# Fitting a minibinder to the toxin RelE

How can a small protein complement a surface that is acidic in one place, basic in another and oily in between? That is the problem posed by this site on the addiction module toxin RelE from Bacteroidales.

The target, possibly one domain of the full protein: MNLEFVPSDYFATELKKLAKRYRGLADDYEVFLDSLKENPLQGTEIAPNIRKIRMPITAKGRGKSGGARVITYNAIVAEQEGKIYLLLIYDKADASNVKMNVVKQIVKDLGL

The starting binder, 78 residues long: MDEVIRLLEELLEKVEDPEERRIIKRLIRIAKRAREKGDKEKMERFRKYLRIHRKYPGIAARAVAAAQLGELGPEEEQ

This is the structural model for those sequences.
């Protein structure tokens, strides 16, 4: 089964902001996608088929700021499609948690 | 050096979304200027974008490329 990653427009917008802030973020994103391909069920399930996953940010250095968080919708189980939707990404330093109303709106906008 | 620009032009021929096409055209202009200046750092940034897009088709790698261009400032678009 070929696994496909489908970023939302929301994810792309926020990824752009992170890439402006942190040099080398494209490499971190590629490493994250490689990791997610190898383990599609990583992270914490925060709602049915929606997971929160840590993405390390090399430019932040080891440890304290916690990198970024990626919110995903896993369509492999939910819809029997080989897709993981990348719903949102945020810098852990900017937010302690994600608002579920925002996540649910993104899911609704994507027709999931 | 010309490989980056050739690959960007090939990508432009495949992409249908008007906004993505606009971004790719902008990337091509900046890549050509970087080639003229011998700016290897900018050319490496374009190679990273193309590598990710090739490896994971369908991702919005345009946002990552646009973010890399944002680090370069608006002046690089001329």
């Amino acid at each position: 089964m070929n696994l496909e990653f489908v970023p939302s427009d929301y994810f792309a917008t926020e990824l752009k902001k992170l890439a402006k802030r942190y040099r080398g973020l494209a490499d971190d994103y590629e490493v994250f996608l490689d990791s997610l391909k190898e383990n599609p069920l990583q992270g914490t399930e925060i709602a049915p088929n929606i997971r929160k996953i840590r993405m390390p940010i090399t430019a932040k250095g080891r440890g304290k700021s916690g990198g970024a968080r990626v919110i995903t919708y896993n369509a492999i189980v939910a819809e029997q499609e080989g897709k993981i939707y990348l719903l949102l990404i945020y810098d852990k330093a900017d937010a302690s948690n994600v608002k579920m109303n925002v996540v649910k709106q993104i899911v609704k906008d994507l027709g999931l | 050096m010309d490989e980056v620009i050739r690959l960007l032009e090939e990508l432009l021929e495949k992409v249908e979304d008007p906004e993505e096409r606009r971004i790719i055209k902008r990337l091509i202009r900046i890549a050509k200027r970087a080639r003229e200046k011998g700016d290897k750092e900018k050319m490496e940034r374009f190679r990273k974008y193309l590598r990710i897009h090739r490896k994971y088709p369908g991702i919005a790698a345009r946002a990552v490329a646009a973010a890399q261009l944002g680090e370069l400032g608006p002046e690089e678009e001329q």

All structures and outcomes here are computed predictions, and real binding may differ. Each round makes substitutions in the template, the best design so far, and is compared with it. Target residues are always marked as such; all others are the binder's.

## Helices 3 and 4 and the loop between them

Q: What happens with I52D and K55D in helix 3, plus A66Y in helix 4?

A: The design ranks worse. In the template, I52 rests against target A26 and E30, K55 forms salt bridges with target E30 and D34, and A66 touches target K16. The variant cannot be placed reliably. Aspartates facing an acidic patch plausibly repel it, though no substitution is isolated.

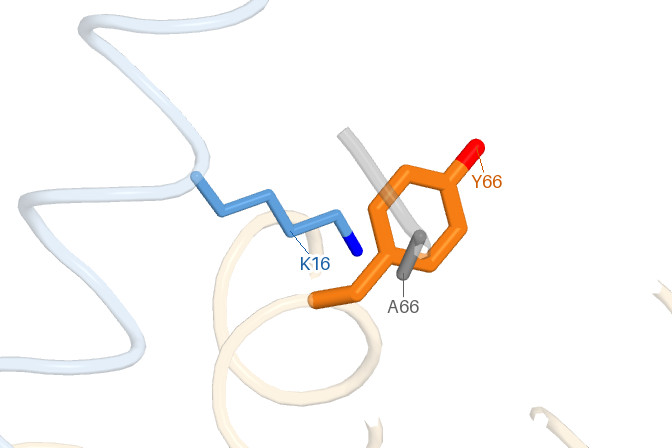
A66Y near target K16, overlaid on the template's pose, with the old side chain gray, the new one orange and the target blue. Dashes in these pictures mark polar contacts in a single prediction; some don't hold up in repeat predictions, and the text doesn't count them.

Q: How does A67L fare alone?

A: Predicted affinity falls. A67, in helix 4, lies against target K16, while the leucine variant has no dependable pose. There may be room here for little more than a methyl group.

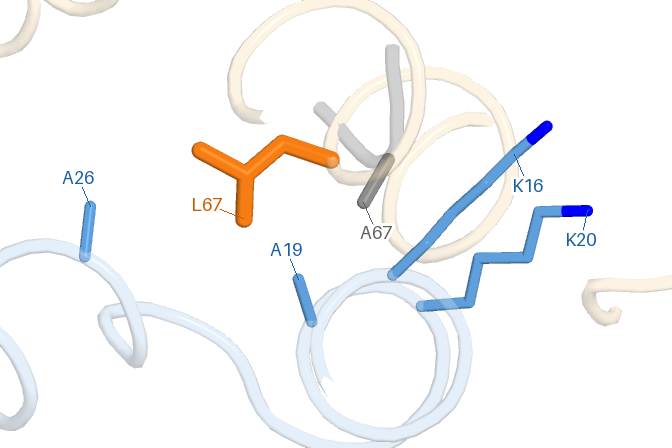
A67L overlaid on the template's pose, among target K16, A19, K20 and A26.

Q: What about K48E, Y56A and G70N?

A: The calculation disfavors them, leaving the binder's position uncertain. K48 pairs with target D27, and G70 grazes target K20. Loop residue Y56 lies against target F5 and L33 while hydrogen-bonding to target D34. Reversing the charge or removing the ring could each be costly.

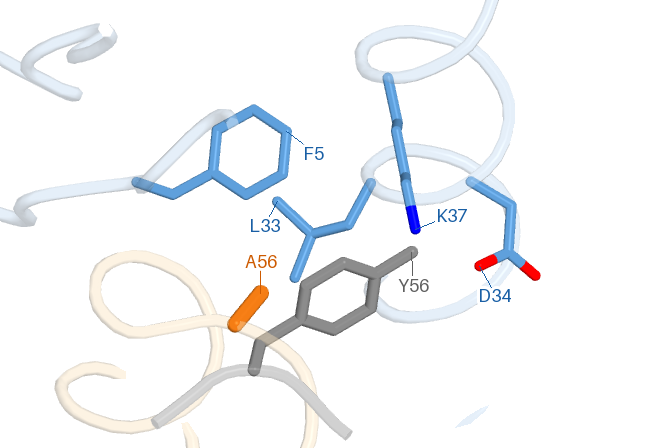
Y56A overlaid on the template's pose, with target F5, L33, D34 and K37.

## The supporting helices and the rim

Q: Does R33K, in helix 2, make a difference?

A: It ranks about the same, so the starting design remains the template. Neither side chain contacts the target consistently. Elsewhere, R51 loses its salt bridge to target D27 at no evident cost.

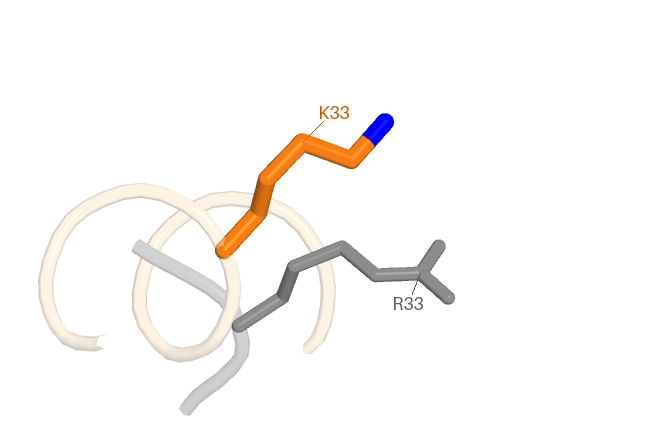
R33K, with no target residue near enough to draw.

Q: What follows from L12A, E41R and Q68F, in helices 1, 3 and 4?

A: The modelled interaction gets stronger, and this becomes the template. Position 12 stays out of contact, and the faint touches of E41 on target R23 and Q68 on target A26 disappear. Elsewhere, I59 meets target V6, while L69 and the like-charged R26 approach target K16. The benefit may be indirect, and no one substitution can claim it.

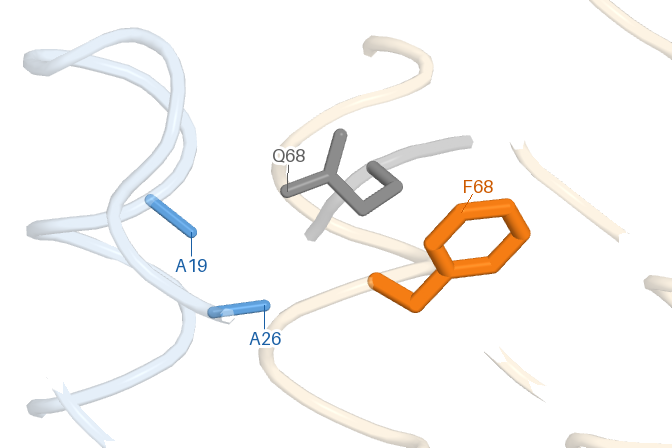
Q68F beside target A19 and A26.

## The acidic patch and its neighbors

Q: What does K55H do?

A: Predicted affinity falls sharply. K55 lies along target E30 and pairs with target E30 and D34; with histidine, no reliable arrangement emerges. Shorter and mostly uncharged, histidine probably cannot replace those salt bridges.

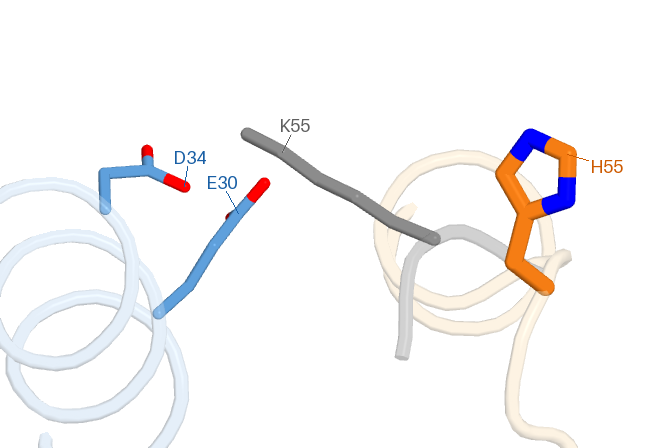
K55H overlaid on the template's pose, facing target E30 and D34.

Q: And K48Y, K55Y and A67E together?

A: They rank far worse, with no trustworthy pose. The tyrosines remove positive charges facing target D27, E30 and D34. Glutamate adds charge where A67, in this template, nestles against nonpolar target L15 and A26. Any of these could contribute.

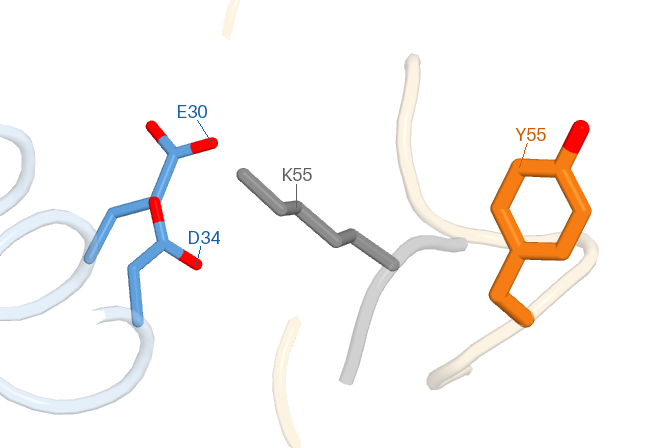
K55Y overlaid on the template's pose, near target E30 and D34.

Q: How does K48R compare?

A: It is predicted to weaken binding. Arginine keeps the salt bridge to target D27 but loses lysine's packing against it, and L69 parts from target K16. Shape appears to matter as well as charge.

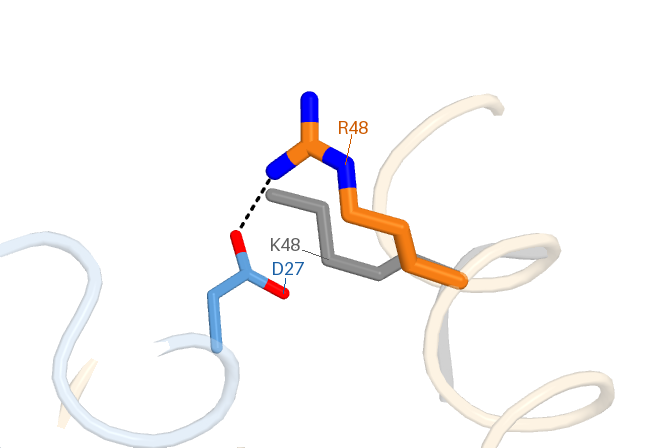
K48R beside target D27.

Q: What comes of R62Y, A67W and E71M, all in helix 4?

A: The calculation strongly disfavors them and cannot settle the binder's position. In the template, R62 pairs with target D9, A67 sits against target L15 and A26, and E71 skims target A19 and A26. A lost salt bridge and crowding by tryptophan are both plausible causes.

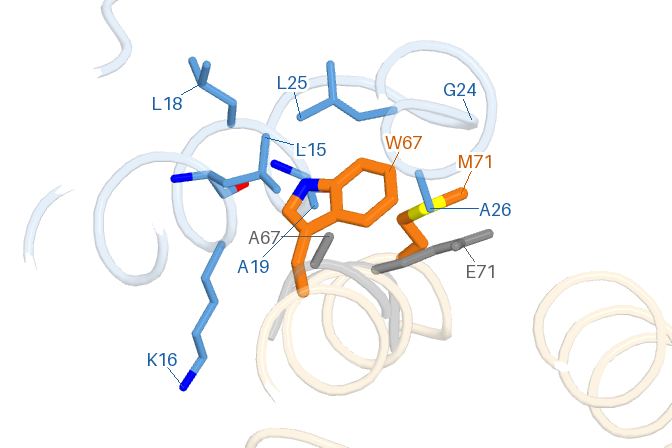
A67W and E71M overlaid on the template's pose, near target L15, K16, A19 and A26.

Q: What is the effect of I52M, K55N and Y56N?

A: The modelled interaction gets much weaker, and the new contacts are uncertain. I52 normally touches target E30. Asparagine offers neither K55's charge for target E30 and D34 nor Y56's ring for target F5 and L33, which may explain the loss.

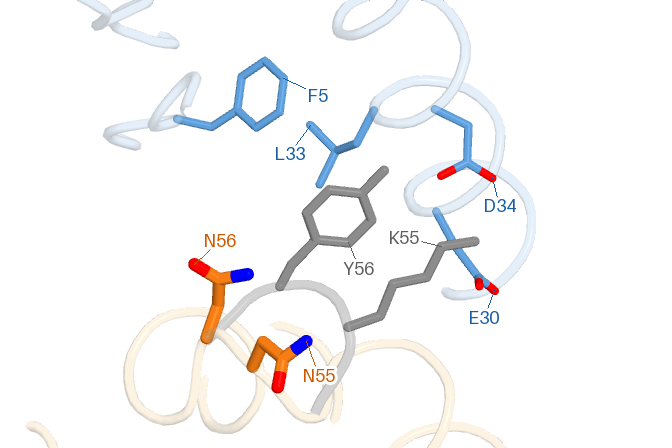
Y56N and K55N overlaid on the template's pose, with target F5, E30, L33 and D34.

## Behind the binding face and along the target's strand

Q: What does F46L, in helix 3, do?

A: Predicted affinity rises greatly, and the substitution is carried forward. Neither residue holds a contact with the target. Nearby, K48 gains a salt bridge to target E30, while K48 and K55 lose their packing against target D27 and E30, respectively. The helix may settle differently, but the contacts do not fully explain so large a gain.

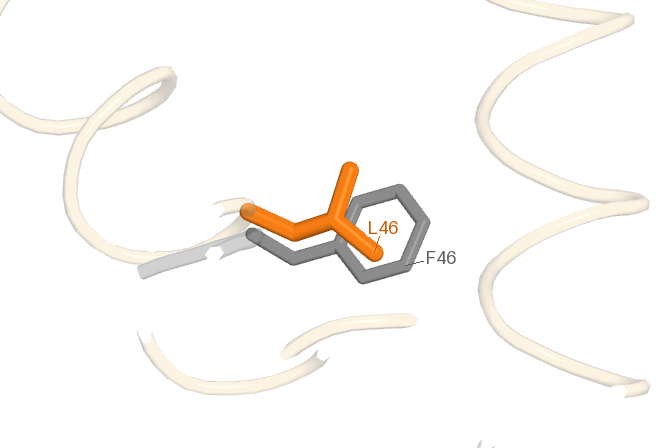
F46L, with no target residue close enough to show.

Q: How do L27F, I52M and I59Q fare?

A: They rank better and join the template. Position 27, in helix 2, stays off the interface; M52 keeps the contact with target E30, and Q59 that with target V6. A60 gains a backbone-to-backbone hydrogen bond with target F5, in a strand, and R26 leaves the like-charged target K16. These shifts may outweigh V64's lost contact with target Y29, though credit belongs only to the set.

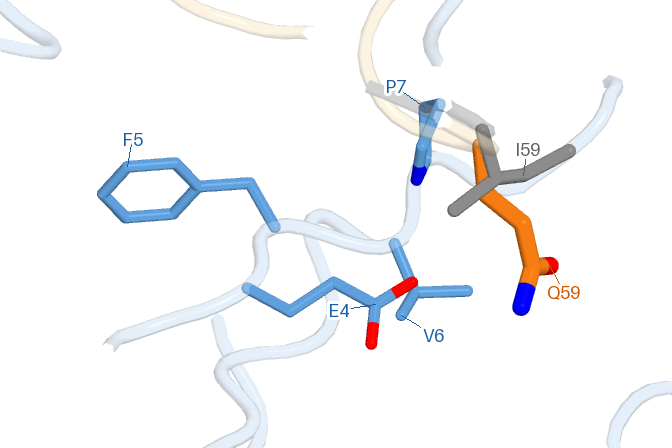
I59Q alongside target E4, F5, V6 and P7.

## Helix 4 against the nonpolar patch and the lysines

Q: What happens with A63Y, A66R and F68Y?

A: They are predicted to weaken binding greatly. A63 fits against target P7, F11 and Y29, whereas Y63 touches target P7 and A12. Position 66 trades target A12 for target K16, bringing positive charges together. Position 68, by now against target A26, keeps that contact. Q59 loses target V6 and A60 its backbone hydrogen bond, suggesting that added bulk displaces the helix.

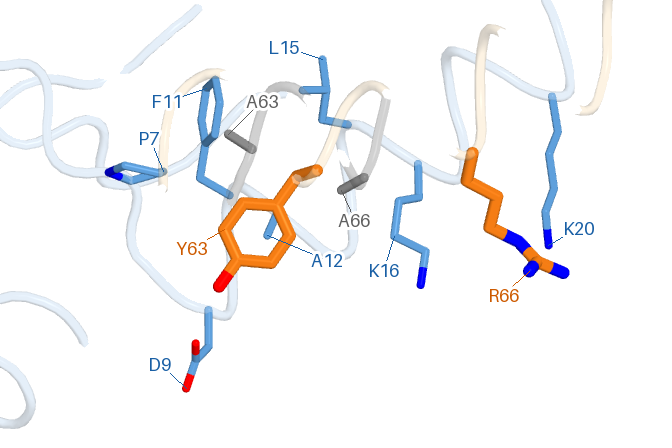
A63Y and A66R near target P7, F11, A12 and K16.

Q: What about K48H, Q59N and A63M?

A: This variant ranks far worse. H48 has only a hydrogen bond to target E30 in place of salt bridges to target D27 and E30, and the shorter N59 scarcely reaches the strand. M63 adds contacts with target A12 and L15, but A60 no longer rests on target F5, nor A66 on target A12. Extra contact at one position need not improve the whole.

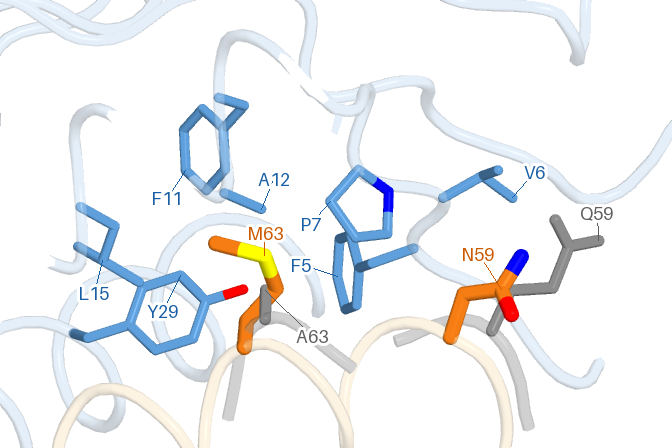
A63M and Q59N among target F5, V6, P7, F11, A12, L15 and Y29.

Q: Where do I23A, H53R and A60N lead?

A: Predicted affinity is essentially unchanged, and the template stays. Positions 23 and 53 have no lasting target contact before or after. N60 preserves alanine's contacts with target F5 and adds a hydrogen bond to target Y29, which M52 now also touches. The new bond may only repay the cost of shedding water.

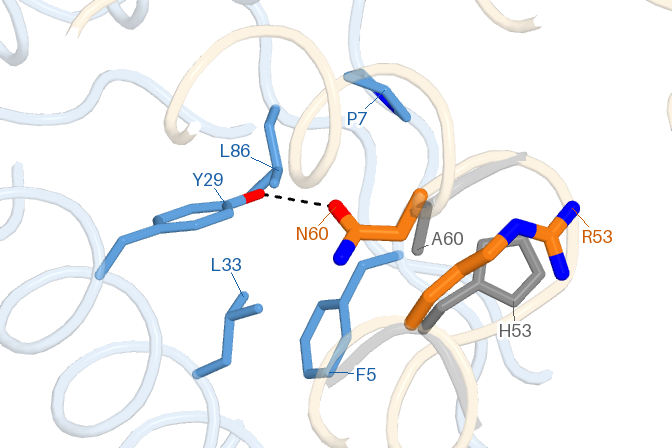
A60N and H53R with target F5, P7, Y29, L33 and L86.

Q: How does A66D compare?

A: The calculation disfavors it. Alanine sits against target A12, while aspartate only brushes target A12 and K16 and forms no salt bridge. A snug nonpolar contact seems to be exchanged for an unpaired charge.

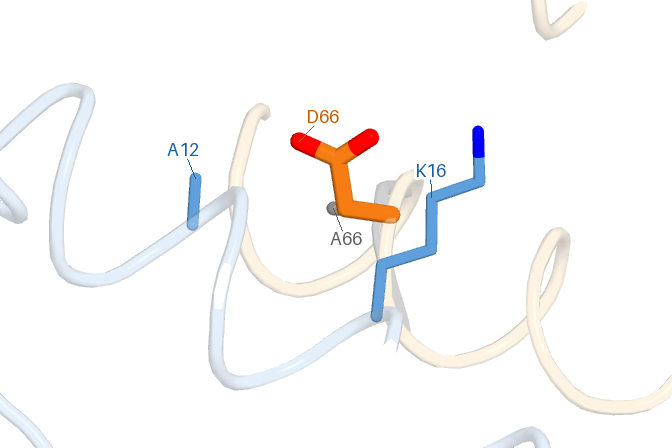
A66D near target A12 and K16.

Q: What results from I23V, R33K and G70Y?

A: The modelled interaction gets far weaker. Positions 23 and 33 remain off the interface. G70 hardly meets target K16, A19 and K20, whereas Y70 presses against those lysines, and A66 shifts from target A12 to target K16. Since R33K is neutral in an earlier template, tyrosine's bulk is a reasonable suspect, but I23V cannot be excluded.

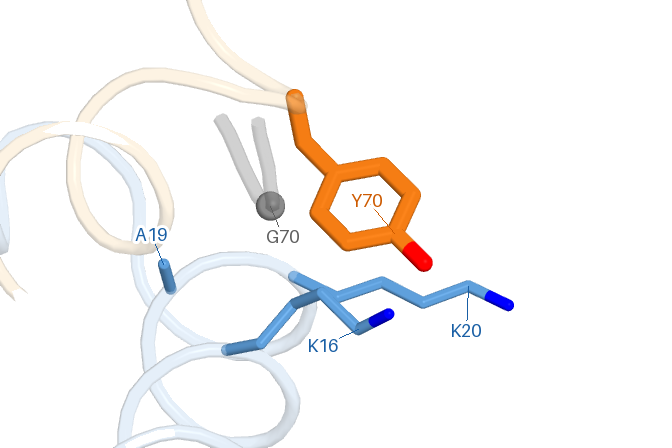
G70Y beside target K16, A19 and K20.

## The interface as a whole

The best design comes from round 12 and ranks far better than the start, carrying L12A, L27F, E41R, F46L, I52M, I59Q and Q68F. Its interface is predicted with confidence.

Its sequence: MDEVIRLLEELAEKVEDPEERRIIKRFIRIAKRAREKGDKRKMERLRKYLRMHRKYPGQAARAVAAAFLGELGPEEEQ

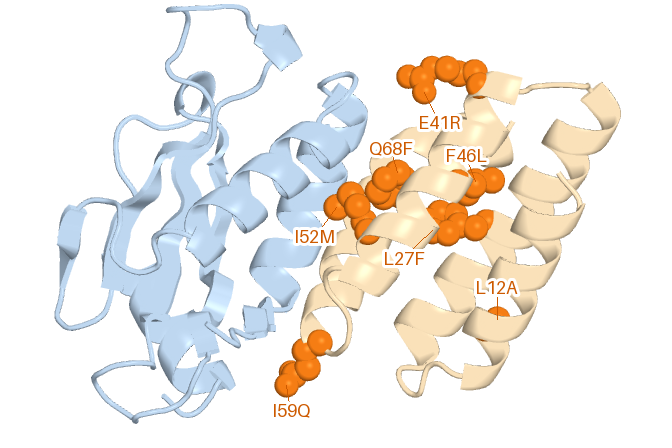
The final complex, with the target pale blue, the binder pale orange and side chains that differ from the start as orange spheres.

The predictions favor lysines at 48 and 55, facing target D27, E30 and D34; even arginine at 48 ranks worse. The best design also keeps Y56's ring against target F5 and L33 and R62's charge beside target D9, although neither is tested alone. M52 touches target E30, while Q59 and the backbone of A60 engage the target's strand.

Along helix 4, the calculation prefers small residues: alanine at 63, 66 and 67 and glycine at 70, with single substitutions supporting this only at 66 and 67. Away from direct contact, it strongly favors leucine over phenylalanine at 46. For predicted affinity, avoid removing positive charge opposite the acidic patch, and avoid adding bulk or charge where these small residues of helix 4 lie close to the target.